Reading the interface of a minibinder for Nocardia ferredoxin

The starting design is a 93-residue minibinder that lays a face of beta strands against helices and loops of its target, a ferredoxin from Nocardia.

Target sequence: MYWDPLPTVRASASLRNVGWDDGRLLDPPDTYLRGMWENRDWRNVPGPFYGAQTDTCWAGRPIAPDHIVYEDGYGGELVFRQPQNARQTQRVLSAAWTDPFMAYACDGGDHWNLELIRTWWAERASLRVWIDAVDSKWSISEDPVTRDAAKGLRDFRSYLDNGLQTYLREYGFWLENHRPALPEETLPDLGD

Starting design: MREVEIDIEFDLDFELKLLKFPDNIVVAVVKLPEDNVLVIPISKRGGSAIVIIDGDDITVSRKGDIEDVEVDVEREGNVLRIKLKIEIRDRRR

Predicted complex (target, then binder):
């Protein structure tokens, strides 16, 4: 079922960061989650979080490897797997906190709707083509960070085939109804 | 140009360290899934860097206001000590 990360975000400056060994508190989220929807790369997976023209030395993925990949132009950071619990949310927030341009945002819920999700889902073949092309280049790099980035793209490809459609259907229901679906309720179709 | 010196000491049995220093300098220490490769992202407003430690090979990439990062790594038993000397470009006011 869909799990809303926003309560964890709102409480994050007051909570120990349970995803990290030292449990450090993050800054208030409005001091570093300043990304703008119009700057969002389309390859971000629909959901609350997105990267909006980050400019790092590829710092985000090492911090939140299950959630962040890079696009191959500027190395902009993309959220490919939305957090589904408090620990995962704190990992994504930690990555966002380290972006010197504060270009992550968590206001995806103010912008996404079911029709936009369907439009995004319809482009999954183009997304796969992009992933495969970049993976073929990065996986043979002499640089271990670049090879790890390629693994992130392979994880994204695997998620496209295994679980992402279910997540997007659950998120679409959540956006329309402001609650998780009951077990007997039909989730919206995304189309083929 | 100013210089910031950071000394990080921790037990080798870690998955991740995330540290905040004065002037909003943030340092992470992360093990990549492959054995014995450490990645150290360094971030401050206006600049970033990444240090990669792969056995004896240490490489640094940097952007913006971070001009240089010097790295010294010492191991004493089960404790790892990393010293970073970070040269930061002063912005005119």
């Amino acid at each position: 079922m869909y799990w809303d990360p926003l309560p964890t975000v709102r409480a994050s400056a007051s909570l120990r960061n349970v995803g990290w060994d030292d449990g450090r508190l993050l800054d208030p989220p409005d001091t570093y989650l300043r990304g703008m929807w119009e700057n969002r790369d389309w390859r971000n997976v629909p959901g609350p979080f997105y990267g909006a023209q980050t400019d790092t030395c590829w710092a985000g993925r090492p911090i939140a490897p299950d959630h962040i990949v890079y696009e191959d132009g500027y190395g902009g950071e993309l959220v490919f797997r939305q957090p589904q619990n408090a620990r995962q949310t704190q990992r994504v927030l930690s990555a966002a906190w380290t972006d010197p341009f504060m270009a992550y945002a968590c206001d995806g819920g103010d912008h996404w709707n079911l029709e936009l999700i369907r439009t995004w889902w319809a482009e999954r073949a183009s997304l796969r083509v992009w992933i495969d092309a970049v993976d073929s280049k990065w996986s043979i790099s002499e640089d271990p960070v670049t090879r790890d980035a390629a693994k992130g793209l392979r994880d994204f490809r695997s998620y496209l085939d295994n679980g992402l459609q279910t997540y997007l259907r659950e998120y679409g229901f959540w956006l329309e109804n402001h609650r998780p679906a009951l077990p007997e309720e039909t989730l919206p179709d995304l189309g083929d | 140009m100013r210089e910031v010196e950071i000394d990080i000491e921790f037990d080798l049995d870690f998955e991740l360290k995330l540290l905040k220093f004065p002037d909003n300098i943030v340092v992470a220490v992360v093990k990549l899934p492959e054995d014995n490769v450490l990645v150290i992202p360094i971030s401050k407003r206006g600049g970033s860097a990444i240090v990669i430690i792969d056995g004896d090979d240490i490489t640094v990439s940097r952007k913006g206001d971070i001009e240089d990062v010097e790295v010294d790594v010492e191991r004493e038993g089960n404790v790892l000590r990393i010293k970073l000397k970070i040269e930061i470009r002063d912005r005119r006011r």

Binder L18, K20 and V26 gather around W97, on a target helix, while binder A28, V30, V39 and P41 cover the target loop bearing A59, P62 and I63. Binder S48, I50 and K63 meet target C57. All structures and changes in binding here are predicted, not measured. Each variant is compared with the parent sequence, the best design up to that point.

Problem: Is binding to the target worse or better with L18A?

Solution: Much worse, by prediction. Binder L18, on strand 2, rests against target W20, S94 and W97. With alanine, no reliable pose emerges, probably because a lone methyl group covers too little of this aromatic patch.

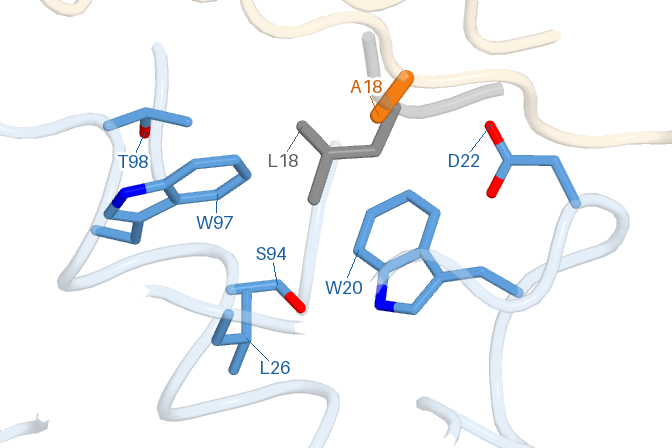
L18A overlaid on the parent's pose near target W20, S94 and W97, with the old side chain gray, the new one orange and target residues blue. Only one of the repeated predictions is pictured each time, with dashes for its possible hydrogen bonds; only those that persist from model to model count as bonds in the text.

Problem: Evaluate the effect of V26R on the affinity of the binder for the target.

Solution: Predicted affinity increases. On strand 3, valine touches target W97 and T98. Arginine still lies against W97, but also hydrogen-bonds to its backbone and forms a salt bridge with target D27. A long chain with a charged tip seems to suit an aromatic ring bordered by polar partners. The pose also shifts, bringing binder L38 and I40 onto target P62 and moving binder L32 off target D148. V26R joins the parent sequence.

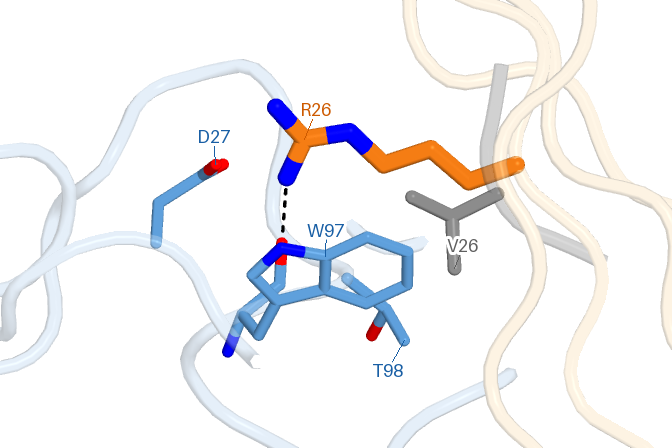
V26R with target D27, W97 and T98.

Problem: Characterise the binding outcome of K20F, I42N and G47F together.

Solution: Severely impaired binding is predicted. Binder position 20 gives up its salt bridge to target D27 and packs against target R24 and W97. Position 42 trades packing on target A59 and T98 for a hydrogen bond to the T98 backbone, and the new F47 finds no lasting partner. The lost charge pair or lost packing may matter, but no edit can be singled out.

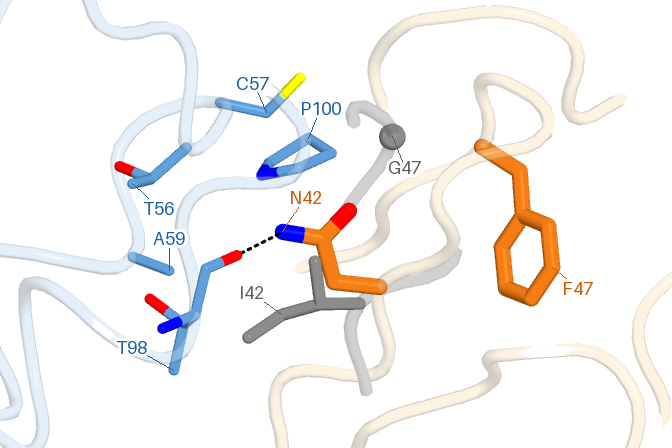
I42N and G47F near target C57, A59 and T98.

Problem: Is the L18Y variant predicted to be the better binder here?

Solution: No, predicted far worse. The parent's leucine nestles among target W20, L26, S94 and W97, whereas tyrosine yields no dependable pose. Its rigid, hydroxyl-tipped ring may be too large for the space.

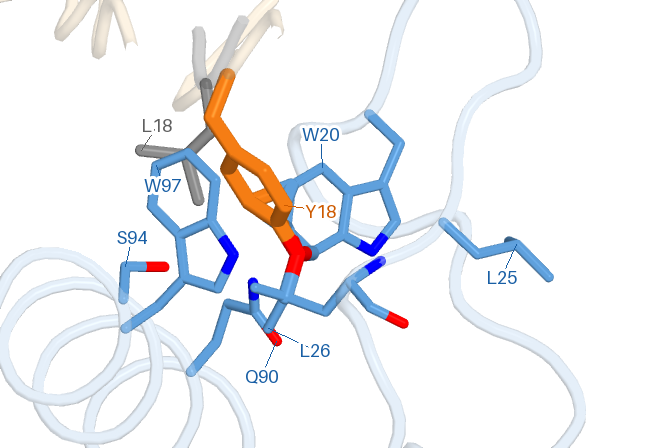
L18Y among target W20, L26, S94 and W97.

Problem: What verdict would you give E15L, L18I and K63R together for binding the target?

Solution: Very unfavourable; predicted binding falls sharply. In the parent, binder E15 pairs with target R87, binder L18 sits beside target W97, and binder K63 lies against target C57 and W58. Leucine cannot keep the E15 salt bridge, but with three sites altered and no trustworthy pose, the cause stays open.

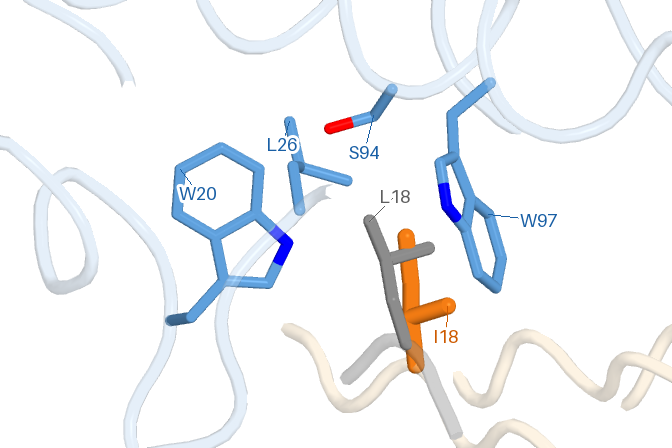
L18I overlaid on the parent's pose near target W20, L26, S94 and W97.

Problem: Is binding to the target worse or better with V30W?

Solution: Far worse, in the model. Binder V30, on strand 3, touches target I63. Tryptophan leaves the complex without a convincing pose, which suggests little room for its double ring against this loop.

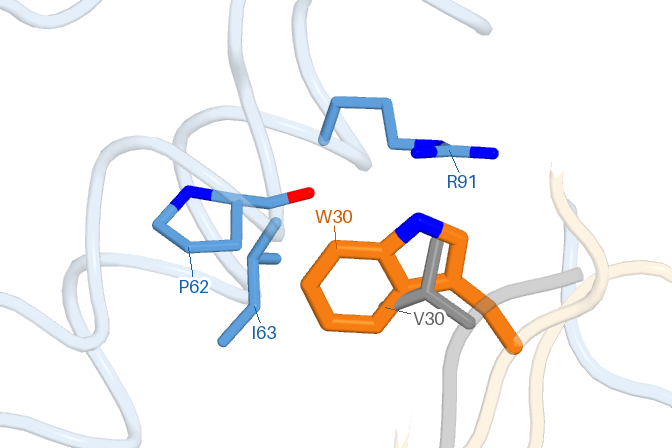
V30W overlaid on the parent's pose near target P62, I63 and R91.

Problem: Evaluate the effect of L18V on the affinity of the binder for the target.

Solution: No discernible effect on predicted affinity. Of leucine's partners, valine keeps only target W97, while elsewhere binder K63 gains a salt bridge to target D143. A compact branched side chain may cover enough of W97 where alanine does not. The parent keeps leucine.

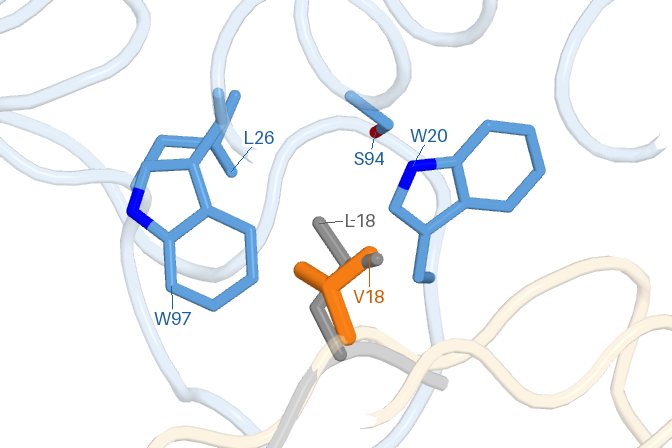
L18V with target W20, L26, S94 and W97.

Problem: Characterise the binding outcome of K17R.

Solution: Essentially unchanged binding is expected. Binder K17, on strand 2, only grazes target W20 and D22, and arginine forms a salt bridge with target D21. Such a pair may add little if water competes for both charges. The edit is not kept.

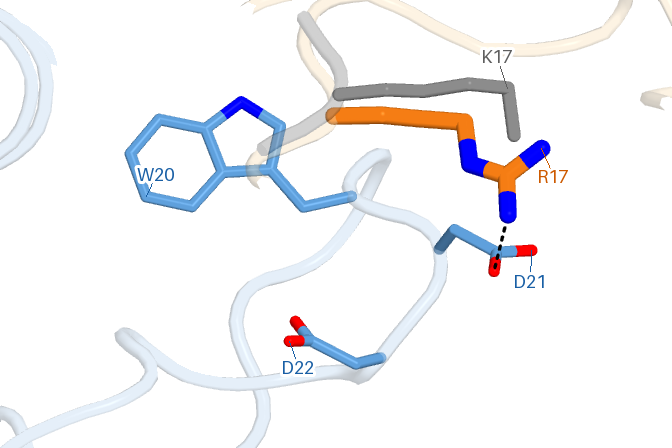
K17R near target W20, D21 and D22.

Problem: Is the L32Q variant predicted to be the better binder here?

Solution: Yes, predicted better. Neither residue at this binder loop position holds a steady contact with the target. Elsewhere, binder S61 meets target V145 and binder L18 leaves target L26. A polar amide may suit an unengaged loop, but the contacts do not explain the gain. The parent sequence now carries V26R and L32Q.

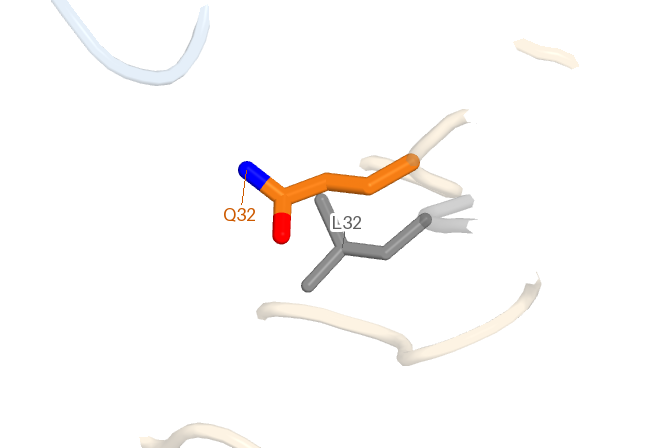
L32Q, with no target residue near enough to draw.

Problem: What verdict would you give L18Y, on this new parent, for binding the target?

Solution: Strongly unfavourable; modelled binding drops steeply. Leucine here contacts target S94 and W97, and tyrosine again gives no reliable pose. The same result on two parents supports a limit on bulk or shape at this position.

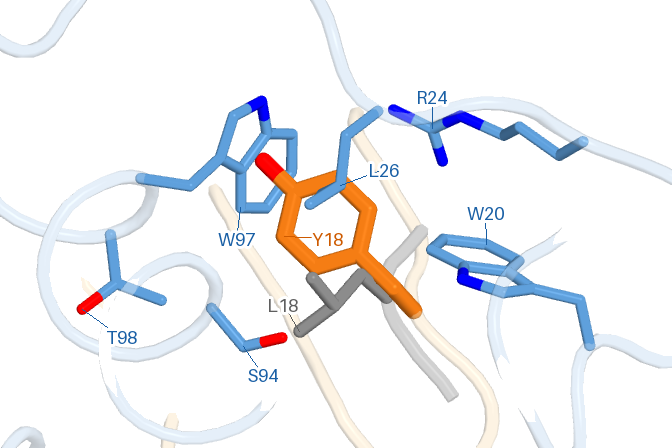
L18Y overlaid on the parent's pose near target S94 and W97.

Problem: Is binding to the target worse or better with R81K?

Solution: Neither; the prediction is about the same. This strand 8 position has no lasting target contact with either residue, and the edit preserves its charge. Binder L16 picks up target W20 without evident benefit. The parent stands.

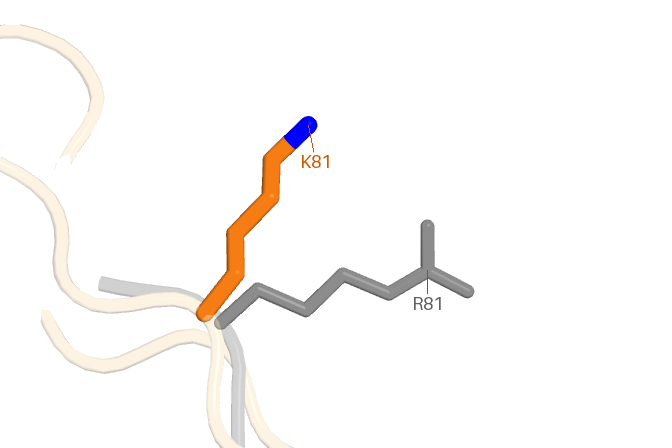
R81K, with no target residue within drawing range.

Problem: Evaluate the effect of P41V, K44R and D54K on the affinity of the binder for the target.

Solution: Computed affinity barely moves. On strand 4, valine settles against target A59 and P62, where this parent's proline has no steady contact. Binder R44 only brushes target D55 and P100, and position 54 stays unengaged. The added nonpolar contact brings no net gain in this combination, and none of the edits is kept.

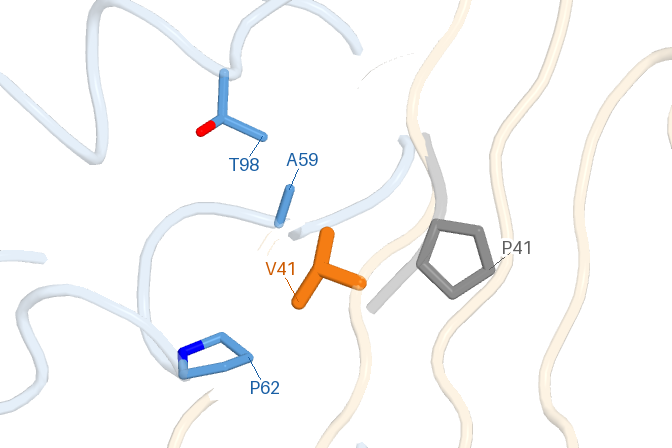
P41V beside target A59, P62 and T98.

Problem: Characterise the binding outcome of L18E.

Solution: Predicted binding is greatly impaired. Glutamate retains leucine's contacts with target S94 and W97 and adds a hydrogen bond to S94, while the pose shifts. That bond probably cannot repay the cost of drawing a charge out of water onto a largely nonpolar patch.

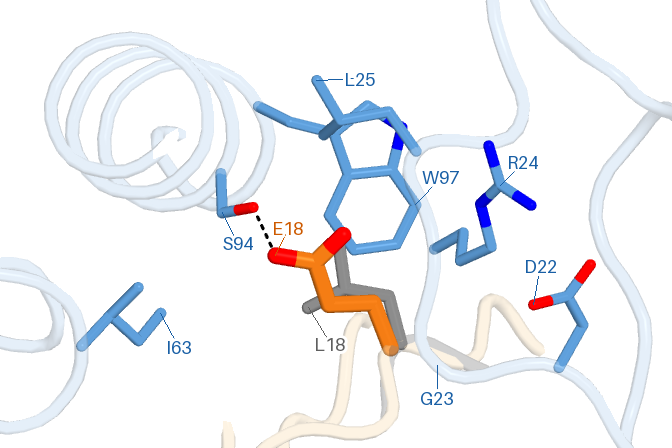
L18E near target R24, S94 and W97.

Problem: Is the variant with P41V, I42V and K44R predicted to be the better binder here?

Solution: No, predicted comparable. Binder V41 again reaches target A59 and P62, but shortening binder I42 loses its contacts with target A59 and T98. Binder R44, like lysine, just skims target P100. Gain and loss may cancel, or both may be small. The parent is unchanged.

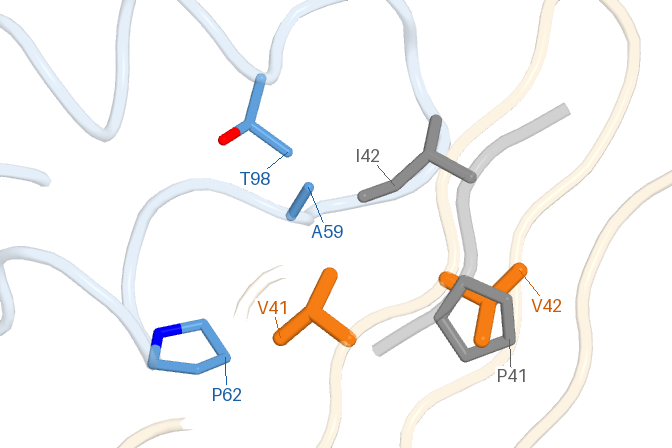
P41V and I42V near target A59, P62 and T98, with the parent overlaid on the variant's pose.

Problem: What verdict would you give F14Y, L18M and I50S together for binding the target?

Solution: Unfavourable; predicted binding goes down. Binder Y14 reaches target G19, W20 and D21, which phenylalanine does not, and M18 keeps leucine's contacts with target S94 and W97. However, the small, polar S50 scarcely reaches target V145, which isoleucine packs against, and binder L16 leaves target I63 and R91. The lost packing could outweigh the new contacts, though the edits cannot be separated.

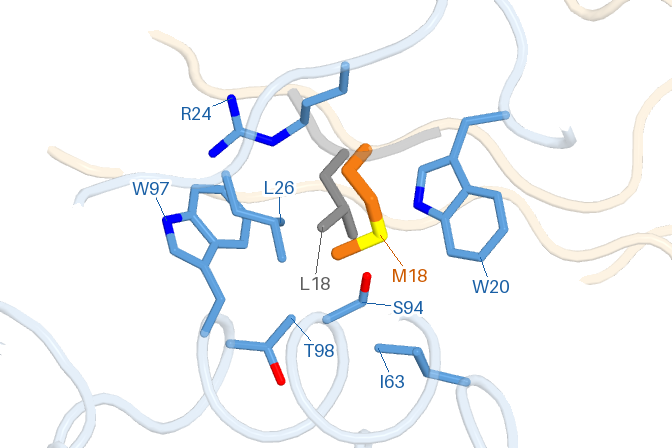
L18M near target W20, S94 and W97.

Problem: Is binding to the target worse or better with F10Y, S43A and K44R?

Solution: Better, by prediction. Binder S43, on strand 4, hardly touches target P100, whereas alanine tucks against both C57 and P100. Binder R44 only grazes those two, and position 10 remains without steady contact. Elsewhere, binder N24 hydrogen-bonds to the target P100 backbone and binder R26 gains contact with target T98. A methyl group plausibly suits this nonpolar spot, but the credit belongs to the set, and all three edits are kept.

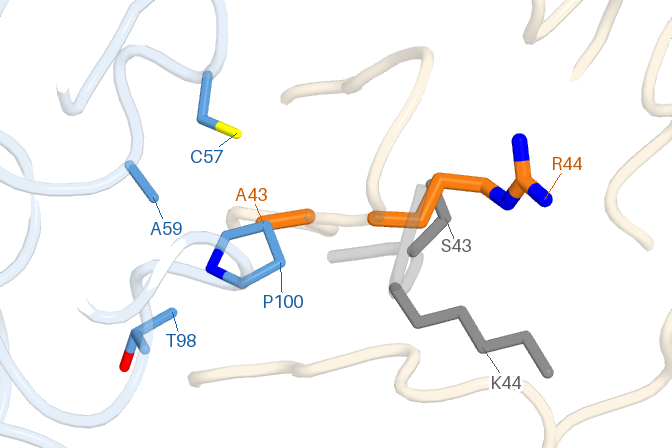
S43A and K44R near target C57, A59, T98 and P100.

The best design overall carries F10Y, V26R, L32Q, S43A and K44R. It is predicted to bind far better than the start, with a confidently modelled interface.

Final design: MREVEIDIEYDLDFELKLLKFPDNIRVAVVKQPEDNVLVIPIARRGGSAIVIIDGDDITVSRKGDIEDVEVDVEREGNVLRIKLKIEIRDRRR

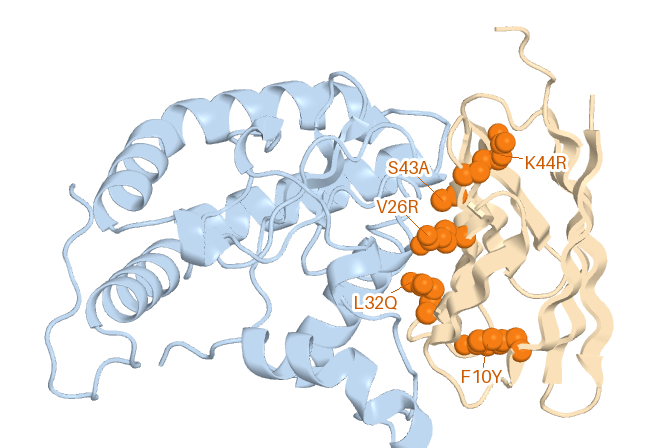
The final complex, with the target pale blue, the binder pale orange and side chains that differ from the start as orange spheres.

The predictions favour a binder that surrounds target W97. Binder position 18 calls for a medium aliphatic side chain, leucine or valine, and position 26 for arginine, which packs on W97 and bonds to its backbone. Binder K20 also lies against that residue, while E15 pairs with target R87 and R91.

Over target A59, P62 and I63, the favoured design has compact nonpolar residues at binder positions 28, 30, 39 and 41. Binder A43 meets target C57 and P100, and binder I50 covers target V145. Binder N24, R45 and S48 bond to the backbone of nearby target loops, and S61 to target D143, although these roles are not tested individually. Glutamine is preferred to leucine at binder position 32, for reasons that remain unclear.

The predictions argue against alanine, tyrosine or glutamate at binder position 18 and tryptophan at position 30, and they do not reliably reward an extra salt bridge or hydrogen bond on its own.